Target, EVE domain-containing protein: MSYWLVKSEPSVWSWDQQVAKGSKGEAWTGVRNYTARQNLVAMKKGELAFYYHSNEGKEIVGIAEIIKEAYPDPTDKTGKFVCVDIKAHKPFKTPVTLAAIKVDPKLAEMALVKQSRLSVQPVTPEEWKHICKLGGV

Starting nanobody (the binder, numbered sequentially): EVQLVESGGGLVQPGGSLRLSCAASDYTFSYYAMGWYRQAPGKGREFVAAIATDGTTKYADSVKGRFTISRDNSKNTVYLQMNSLRAEDTAVYYCAAQYPGSGSDKYWGQGTQVTVSS

Predicted complex (target, then binder):
Amino acid sequence: MSYWLVKSEPSVWSWDQQVAKGSKGEAWTGVRNYTARQNLVAMKKGELAFYYHSNEGKEIVGIAEIIKEAYPDPTDKTGKFVCVDIKAHKPFKTPVTLAAIKVDPKLAEMALVKQSRLSVQPVTPEEWKHICKLGGV
Amino acid sequence: EVQLVESGGGLVQPGGSLRLSCAASDYTFSYYAMGWYRQAPGKGREFVAAIATDGTTKYADSVKGRFTISRDNSKNTVYLQMNSLRAEDTAVYYCAAQYPGSGSDKYWGQGTQVTVSS
Repeated sequence: MSYWLVKSEPSVWSWDQQVAKGSKGEAWTGVRNYTARQNLVAMKKGELAFYYHSNEGKEIVGIAEIIKEAYPDPTDKTGKFVCVDIKAHKPFKTPVTLAAIKVDPKLAEMALVKQSRLSVQPVTPEEWKHICKLGGV
Repeated sequence: EVQLVESGGGLVQPGGSLRLSCAASDYTFSYYAMGWYRQAPGKGREFVAAIATDGTTKYADSVKGRFTISRDNSKNTVYLQMNSLRAEDTAVYYCAAQYPGSGSDKYWGQGTQVTVSS
């Protein structure tokens, strides 16, 4: 089972807005980076992703679930890019900040730290377990 | 690449009203979350209002009750109705568009000047 992280700016599409979509979830459109695209292609229904608030938040606030596997992104007229659908799964009891992640030796090689521009990224099982413990889930 | 063009700015007295428009060039408009930001001279760009693809709205505390964001997907346009304008609302107003999956990246318009002065 693979683990993921997805980024969204909270002033545009927040965790609370994602929760409000309920079981219908939201199409995760607009990915245009090839590495992020390949990560979306690799996602399987039922897999989990950290929901990271970028920019204003800079913290992981919850866990989302992949509810529809990759399909052509309707916003992409070239046909090269894909989206998935996600829903909110479980909030963190304590948000885990980027600052805390950056100083944690267990997370030093995490893509969130090393590839700051990558909006869809893999998370190792060890990183997943550690961050979940920090977030109280 | 989406292009955003703002209009409707101008000079208005305190207590007056303006309606800003932002026309998008992209037929995928219904997939964007849309927002308005503003920048006063010598200050950073600040959030004003946003409207999600499902119509859910969000406002900065400083404009709640005075400003209303809306969208018309048939015209590829987002609006900002600004009522009870104050001198502190003077700024260049920017339209922004963002997909849920774009991370922190936004498409920006060129801006329209709003000046509130007696």

All structures and effects described here came from computation, not from experiment.

## Mutant 1

The binder received Thr53Arg in CDR2 with Gln98Tyr and Tyr99Glu in CDR3. Thr53 had grazed target Glu26, Gln98 had rested on target Val12, and Tyr99 had covered target Thr29, Gly30 and Thr75. The mutant ranked lower than the starting design, which remained the working design. No reliable pose emerged, so the cause could not be traced.

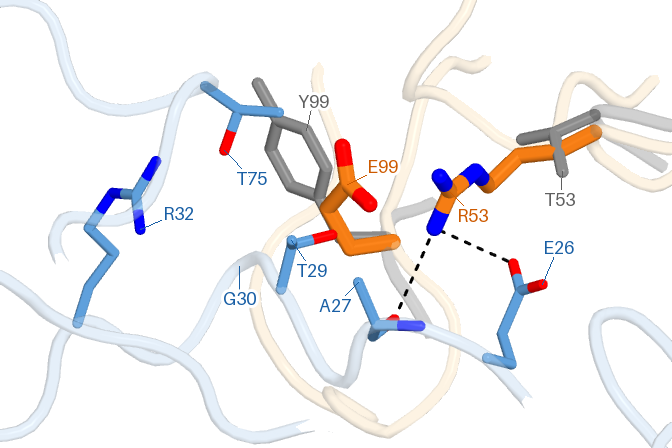
Tyr99Glu and Thr53Arg near target Glu26, Thr29, Gly30 and Thr75, with old side chains gray, new ones orange and target residues blue. In every panel, a dashed line is a polar contact in that particular model; the text follows the consensus of the predictions, so the two can differ.

## Mutant 2

Gln98Ile and Pro100Lys changed CDR3 residues that had packed against target Val12 and against target Trp13, Glu26 and Trp28, respectively. Computed binding went up, and both were adopted. Ile98 stayed on Val12, while Lys100 kept the proline's contacts and added a salt bridge to Glu26; binder Tyr99 lost target Thr29. Lysine plausibly suited this patch because its hydrocarbon stem could lie against tryptophans while its amine reached the acid, although neither substitution was tested alone.

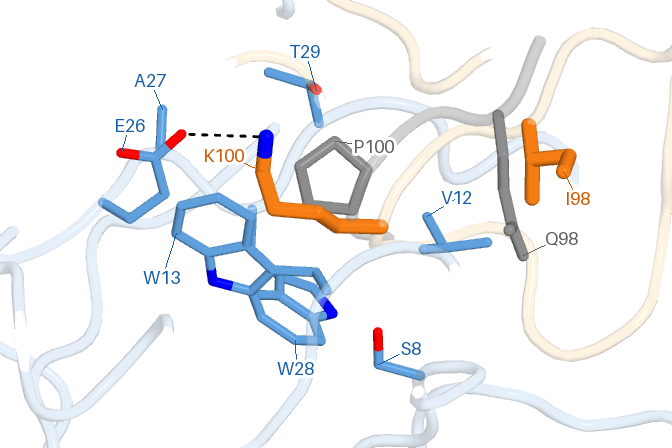
Pro100Lys and Gln98Ile with target Val12, Trp13, Glu26 and Trp28.

## Mutant 3

Thr53Ala was combined with Ser102Asp and Gly103Pro in CDR3. The old residues had only brushed the target: Thr53 at Trp13, Ser102 at Gly30 and Ser119, and Gly103 at Lys7, Glu9, Ser54 and Ser119. This mutant came out behind in the prediction and was dropped. Ala53 made no stable contact and Asp102 remained marginal, though Pro103 packed against target Lys7, Ser8 and Glu9, and binder Lys100 gained a hydrogen bond to the target's Ala27 backbone. These contacts did not explain the decline.

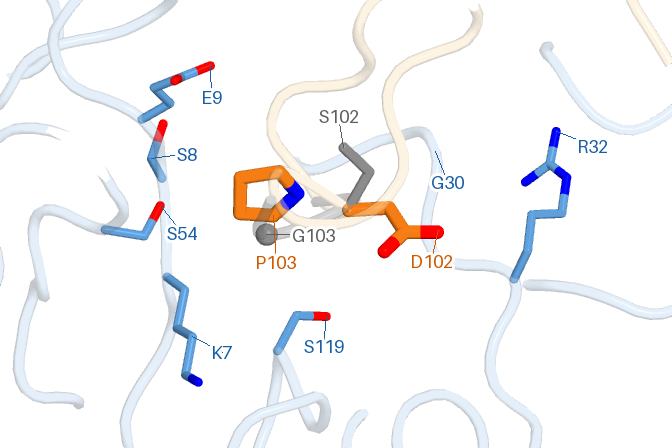
Gly103Pro and Ser102Asp with target Lys7, Ser8, Glu9, Gly30 and Arg32.

## Mutant 4

Ala52Ser replaced a CDR2 residue in faint contact with target Val12 and Gln17. The modelled interface improved, and the serine entered the working design. It packed against target Trp13 and hydrogen-bonded to the Val12 backbone and to the helical residue Gln17. The hydroxyl probably reached polar partners that a methyl group could not use, while adding little bulk.

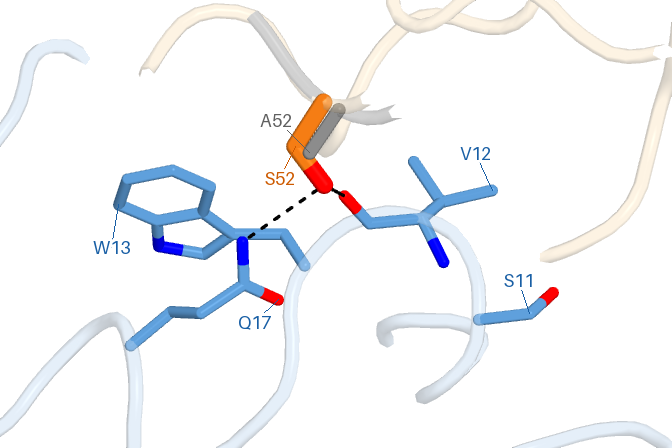
Ala52Ser with target Val12, Trp13 and Gln17.

## Mutant 5

Tyr99Lys exchanged the CDR3 ring that lay across target Thr29, Gly30 and Thr75. Computed binding went down, so tyrosine stayed. Lys99 retained only Gly30 and brought its positive charge close to target Arg32. Lost packing and charge repulsion were both likely contributors.

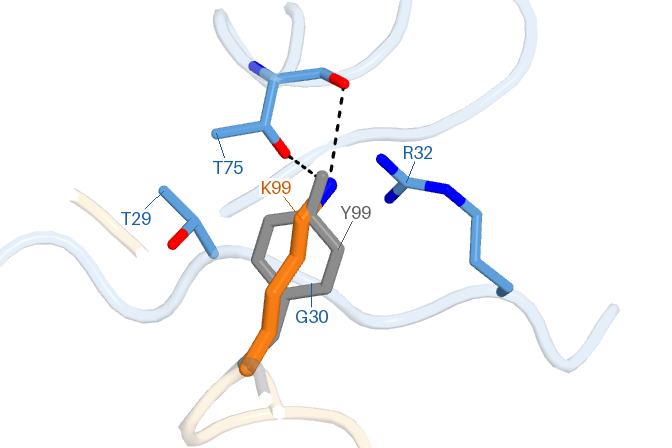
Tyr99Lys with target Thr29, Gly30, Arg32 and Thr75.

## Mutant 6

Ser52Phe altered the residue that touched target Trp13 and hydrogen-bonded to target Val12 and Gln17. The modelled interface deteriorated sharply, and the substitution was discarded. Phe52 packed against target Ser11, Val12, Trp13 and Gln17 but made no hydrogen bonds, and binder Thr56 lost its packing on Gln17. The ring probably crowded a site suited to a small polar group.

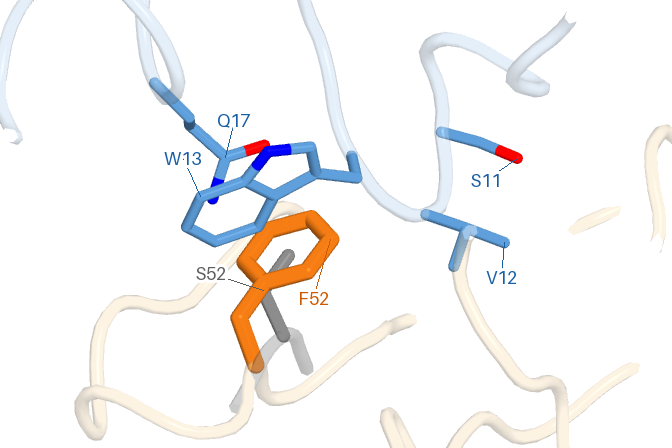
Ser52Phe with target Ser11, Val12, Trp13 and Gln17.

## Mutant 7

Lys58Gln in CDR2 was paired with Ile98Lys. Lys58 had packed on target Ser11 and hydrogen-bonded to the target's Pro10 backbone and Gln17, while Ile98 had rested on target Val12. The pair ranked lower and was not kept. Gln58 held Pro10 and Ser11 but lost Gln17; Lys98 stayed on Val12 and formed a salt bridge with target Glu9. The lost hydrogen bond, or the cost of placing a charge beside valine, may have outweighed that bridge.

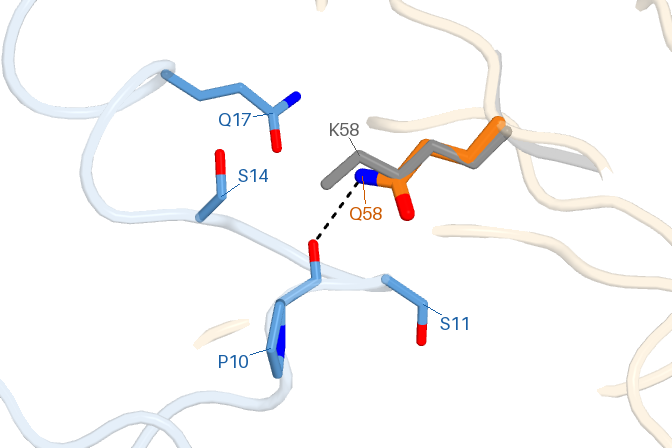
Lys58Gln with target Pro10, Ser11 and Gln17.

## Mutant 8

Ser104His changed a CDR3 residue that skimmed target Glu9, Ser54 and Asn55. Computed binding was essentially unchanged, and serine was retained. His104 packed against Glu9, but extra contact at this apparently peripheral position seemed to count for little.

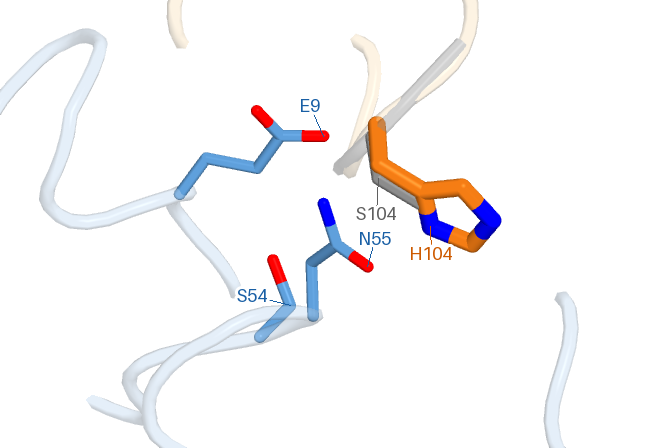
Ser104His with target Glu9, Ser54 and Asn55.

## Mutant 9

Thr56Ile and Lys58Tyr were made together in CDR2. Thr56 had packed on target Gln17, and Lys58 had engaged target Pro10, Ser11 and Gln17. The mutant came out behind in the prediction, leaving the working design unaltered. Ile56 scarcely reached Gln17, and Tyr58 kept Ser11 and Gln17 but lost the Pro10 backbone. Binder Ser52 also lost its bond to the target's Val12 backbone. A new salt bridge from binder Asp54 to target Lys21 apparently did not compensate for these hydrogen bonds.

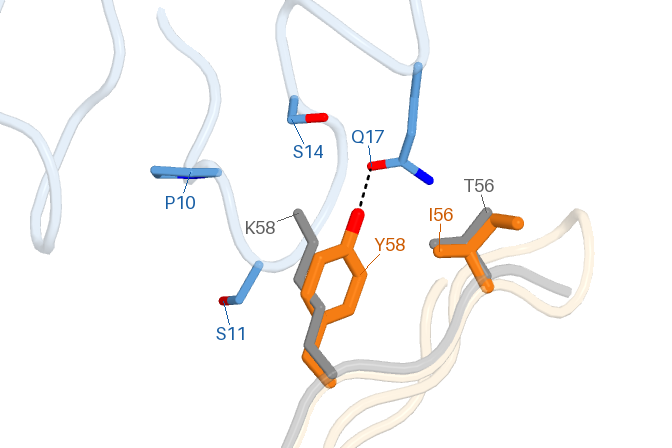
Lys58Tyr and Thr56Ile with target Pro10, Ser11 and Gln17.

## Mutant 10

Tyr27Phe in CDR1 accompanied Ser104Thr. Tyr27 had lain against target Lys77, and Ser104 had lightly touched target Glu9, Ser54 and Asn55. Computed binding went down, and both were set aside. Phe27 still packed on Lys77 and Thr104 still grazed Glu9 and Ser54, so the contacts offered no clear explanation.

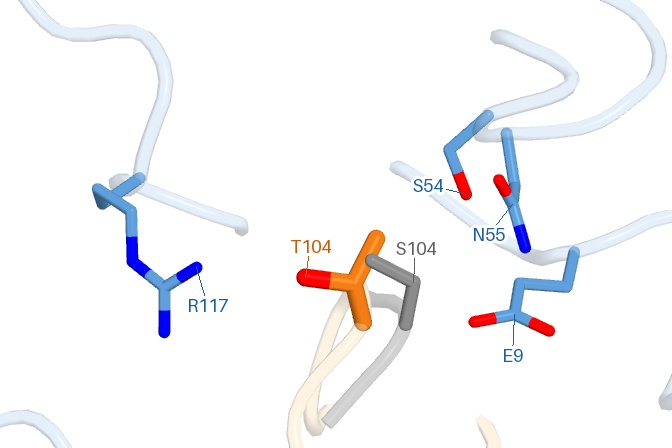
Ser104Thr with target Glu9, Ser54, Asn55 and Arg117.

## Mutant 11

CDR3 received Ile98Thr, Ser102Leu and Ser104Pro. Ile98 had packed on target Val12; Ser102 had brushed target Gly30 and Ser119, and Ser104 target Glu9, Ser54 and Asn55. The combination came out ahead in the prediction and became the working design. Thr98 kept Val12, Leu102 packed against target Arg32, and Pro104 grazed target Glu9 and Arg117, while binder Thr28 lost target Thr75. Leucine may have exploited the arginine's hydrocarbon stem, and proline may have stiffened the loop, but this mutant could not separate the effects.

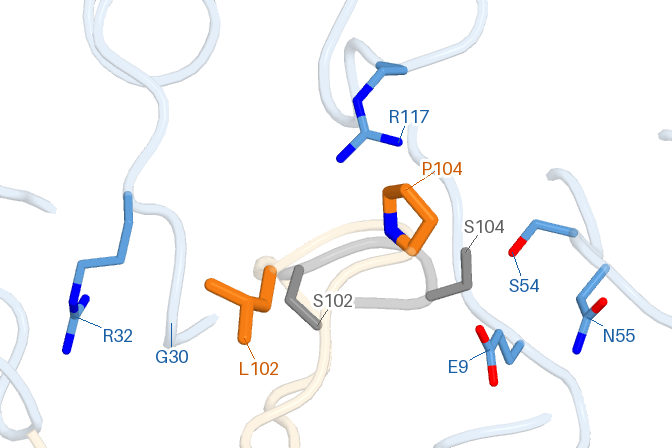
Ser102Leu and Ser104Pro with target Glu9, Gly30, Arg32 and Arg117.

## Mutant 12

Thr98Glu replaced the CDR3 residue resting on target Val12. The mutant ranked far lower, and threonine stayed. Glu98 still touched Val12 but sat close to target Glu9, making repulsion between the acids the likely cause. Binder Thr56 also lost its packing on target Gln17, while binder Thr28 regained target Thr75.

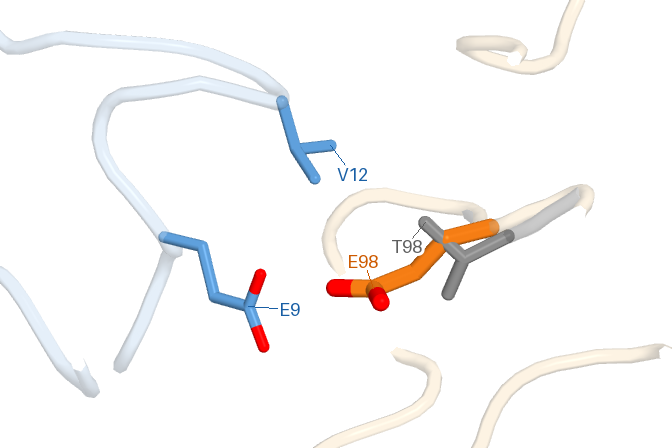
Thr98Glu with target Glu9 and Val12.

## Mutant 13

Tyr31Trp enlarged the CDR1 ring that packed against target Pro74 and Thr75. The modelled interface was about as good as before, and tyrosine was kept. Trp31 held both contacts and reached target Thr29; binder Thr28 regained Thr75, and binder Ser52 gained a hydrogen bond to the target's Ser11 backbone. Tyrosine presumably already covered the useful part of this surface.

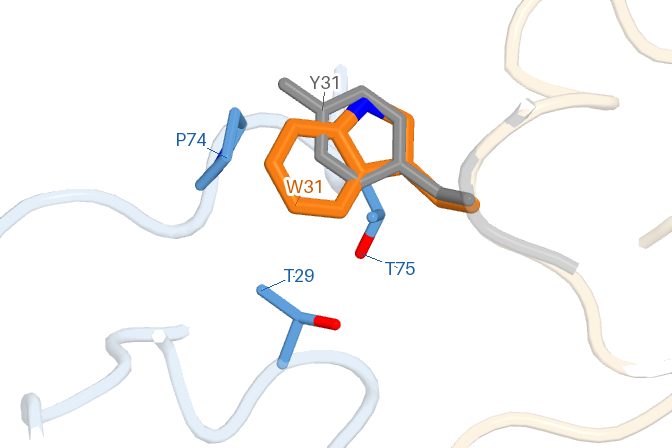
Tyr31Trp with target Thr29, Pro74 and Thr75.

## Mutant 14

Leu102Ser restored the original residue in place of the leucine that packed on target Arg32. Computed binding went down, so leucine remained. Ser102 merely brushed target Gly30, although binder Thr28 regained target Thr75. This lone reversion indicated that leucine contributed in its own right, probably through its packing on Arg32.

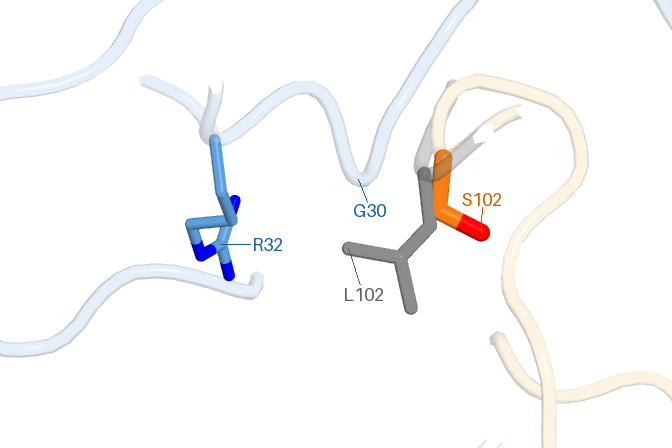
Leu102Ser with target Gly30 and Arg32.

## Mutant 15

Tyr31Phe was combined with Gly101Asp in CDR3. Tyr31 had packed on target Pro74 and Thr75, while the Gly101 backbone had hydrogen-bonded to the target's Thr29 backbone and to target Ser119. The mutant fell far behind in the prediction and was dropped. It gave no dependable pose from which to read contacts. A side chain at position 101 may have obstructed the close backbone pairing, though a role for Tyr31Phe was not excluded.

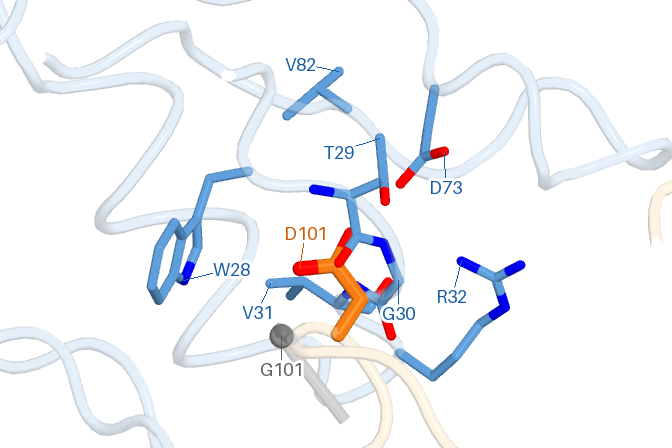
Gly101Asp, laid onto the working design's pose, with target Trp28, Thr29, Gly30, Val31 and Arg32.

## Mutant 16

Ser52Ile removed the hydroxyl that hydrogen-bonded to the target's Val12 backbone and Gln17. Computed binding went down steeply, and serine was retained. Ile52 packed only on Val12, and binder Tyr31, Asp54 and Thr56 lost, respectively, packing on target Pro74, packing on target Trp13 and a hydrogen bond to Gln17. Like phenylalanine, isoleucine was probably too bulky and nonpolar for the site.

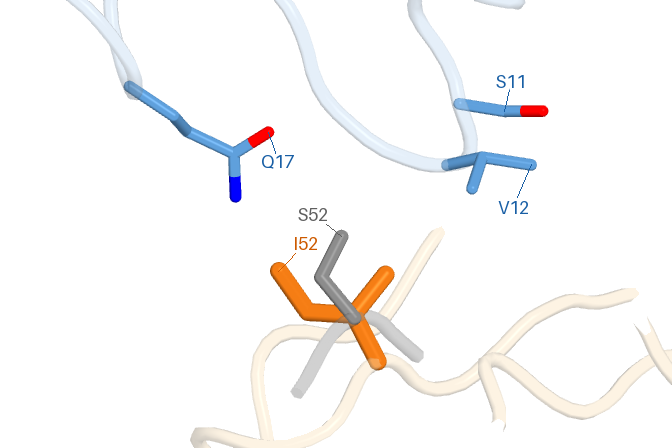
Ser52Ile with target Ser11, Val12 and Gln17.

## Final design

Mutant 11 was the best overall, carrying Ala52Ser, Gln98Thr, Pro100Lys, Ser102Leu and Ser104Pro relative to the start. It ranked far higher than the starting nanobody, and its interface was predicted with moderate confidence.

Final sequence: EVQLVESGGGLVQPGGSLRLSCAASDYTFSYYAMGWYRQAPGKGREFVAAISTDGTTKYADSVKGRFTISRDNSKNTVYLQMNSLRAEDTAVYYCAATYKGLGPDKYWGQGTQVTVSS

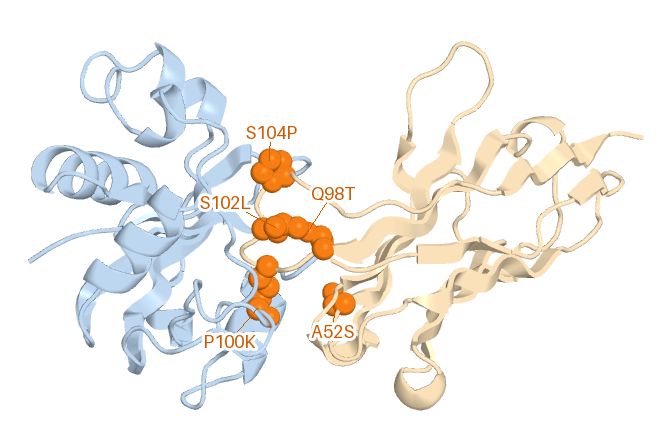
The final complex, with the target pale blue, the binder pale orange and side chains that differ from the start as orange spheres.

The predictions favored a small hydrogen-bonding residue at binder position 52, facing the target's Val12 backbone and Gln17. Binder Asp54 and Thr56 also bonded to Gln17, Phe47 and Lys58 packed on target Ser11, and Ala33 on target Val12. In CDR1, Tyr27 met target Lys77, and either tyrosine or tryptophan at 31 served against target Pro74 and Thr75.

In CDR3, the favored pattern was a compact neutral residue at 98 against target Val12, tyrosine at 99 over target Gly30 and Thr75, and leucine at 102 on target Arg32. Lysine at 100 spanned target Trp13, Trp28 and Glu26, and glycine at 101 paired with the target's Thr29 backbone, though neither was tested in isolation. Binder Asp105 and Lys106 formed salt bridges with target Arg117 and Glu9.

The predictions argued most clearly against bulky hydrophobic residues at binder position 52, an acid at 98 near target Glu9, and lysine at 99 near target Arg32. Combined substitutions also advised caution in replacing binder Lys58 or Gly101. Added contacts alone did not reliably raise computed binding, particularly when existing hydrogen bonds were lost.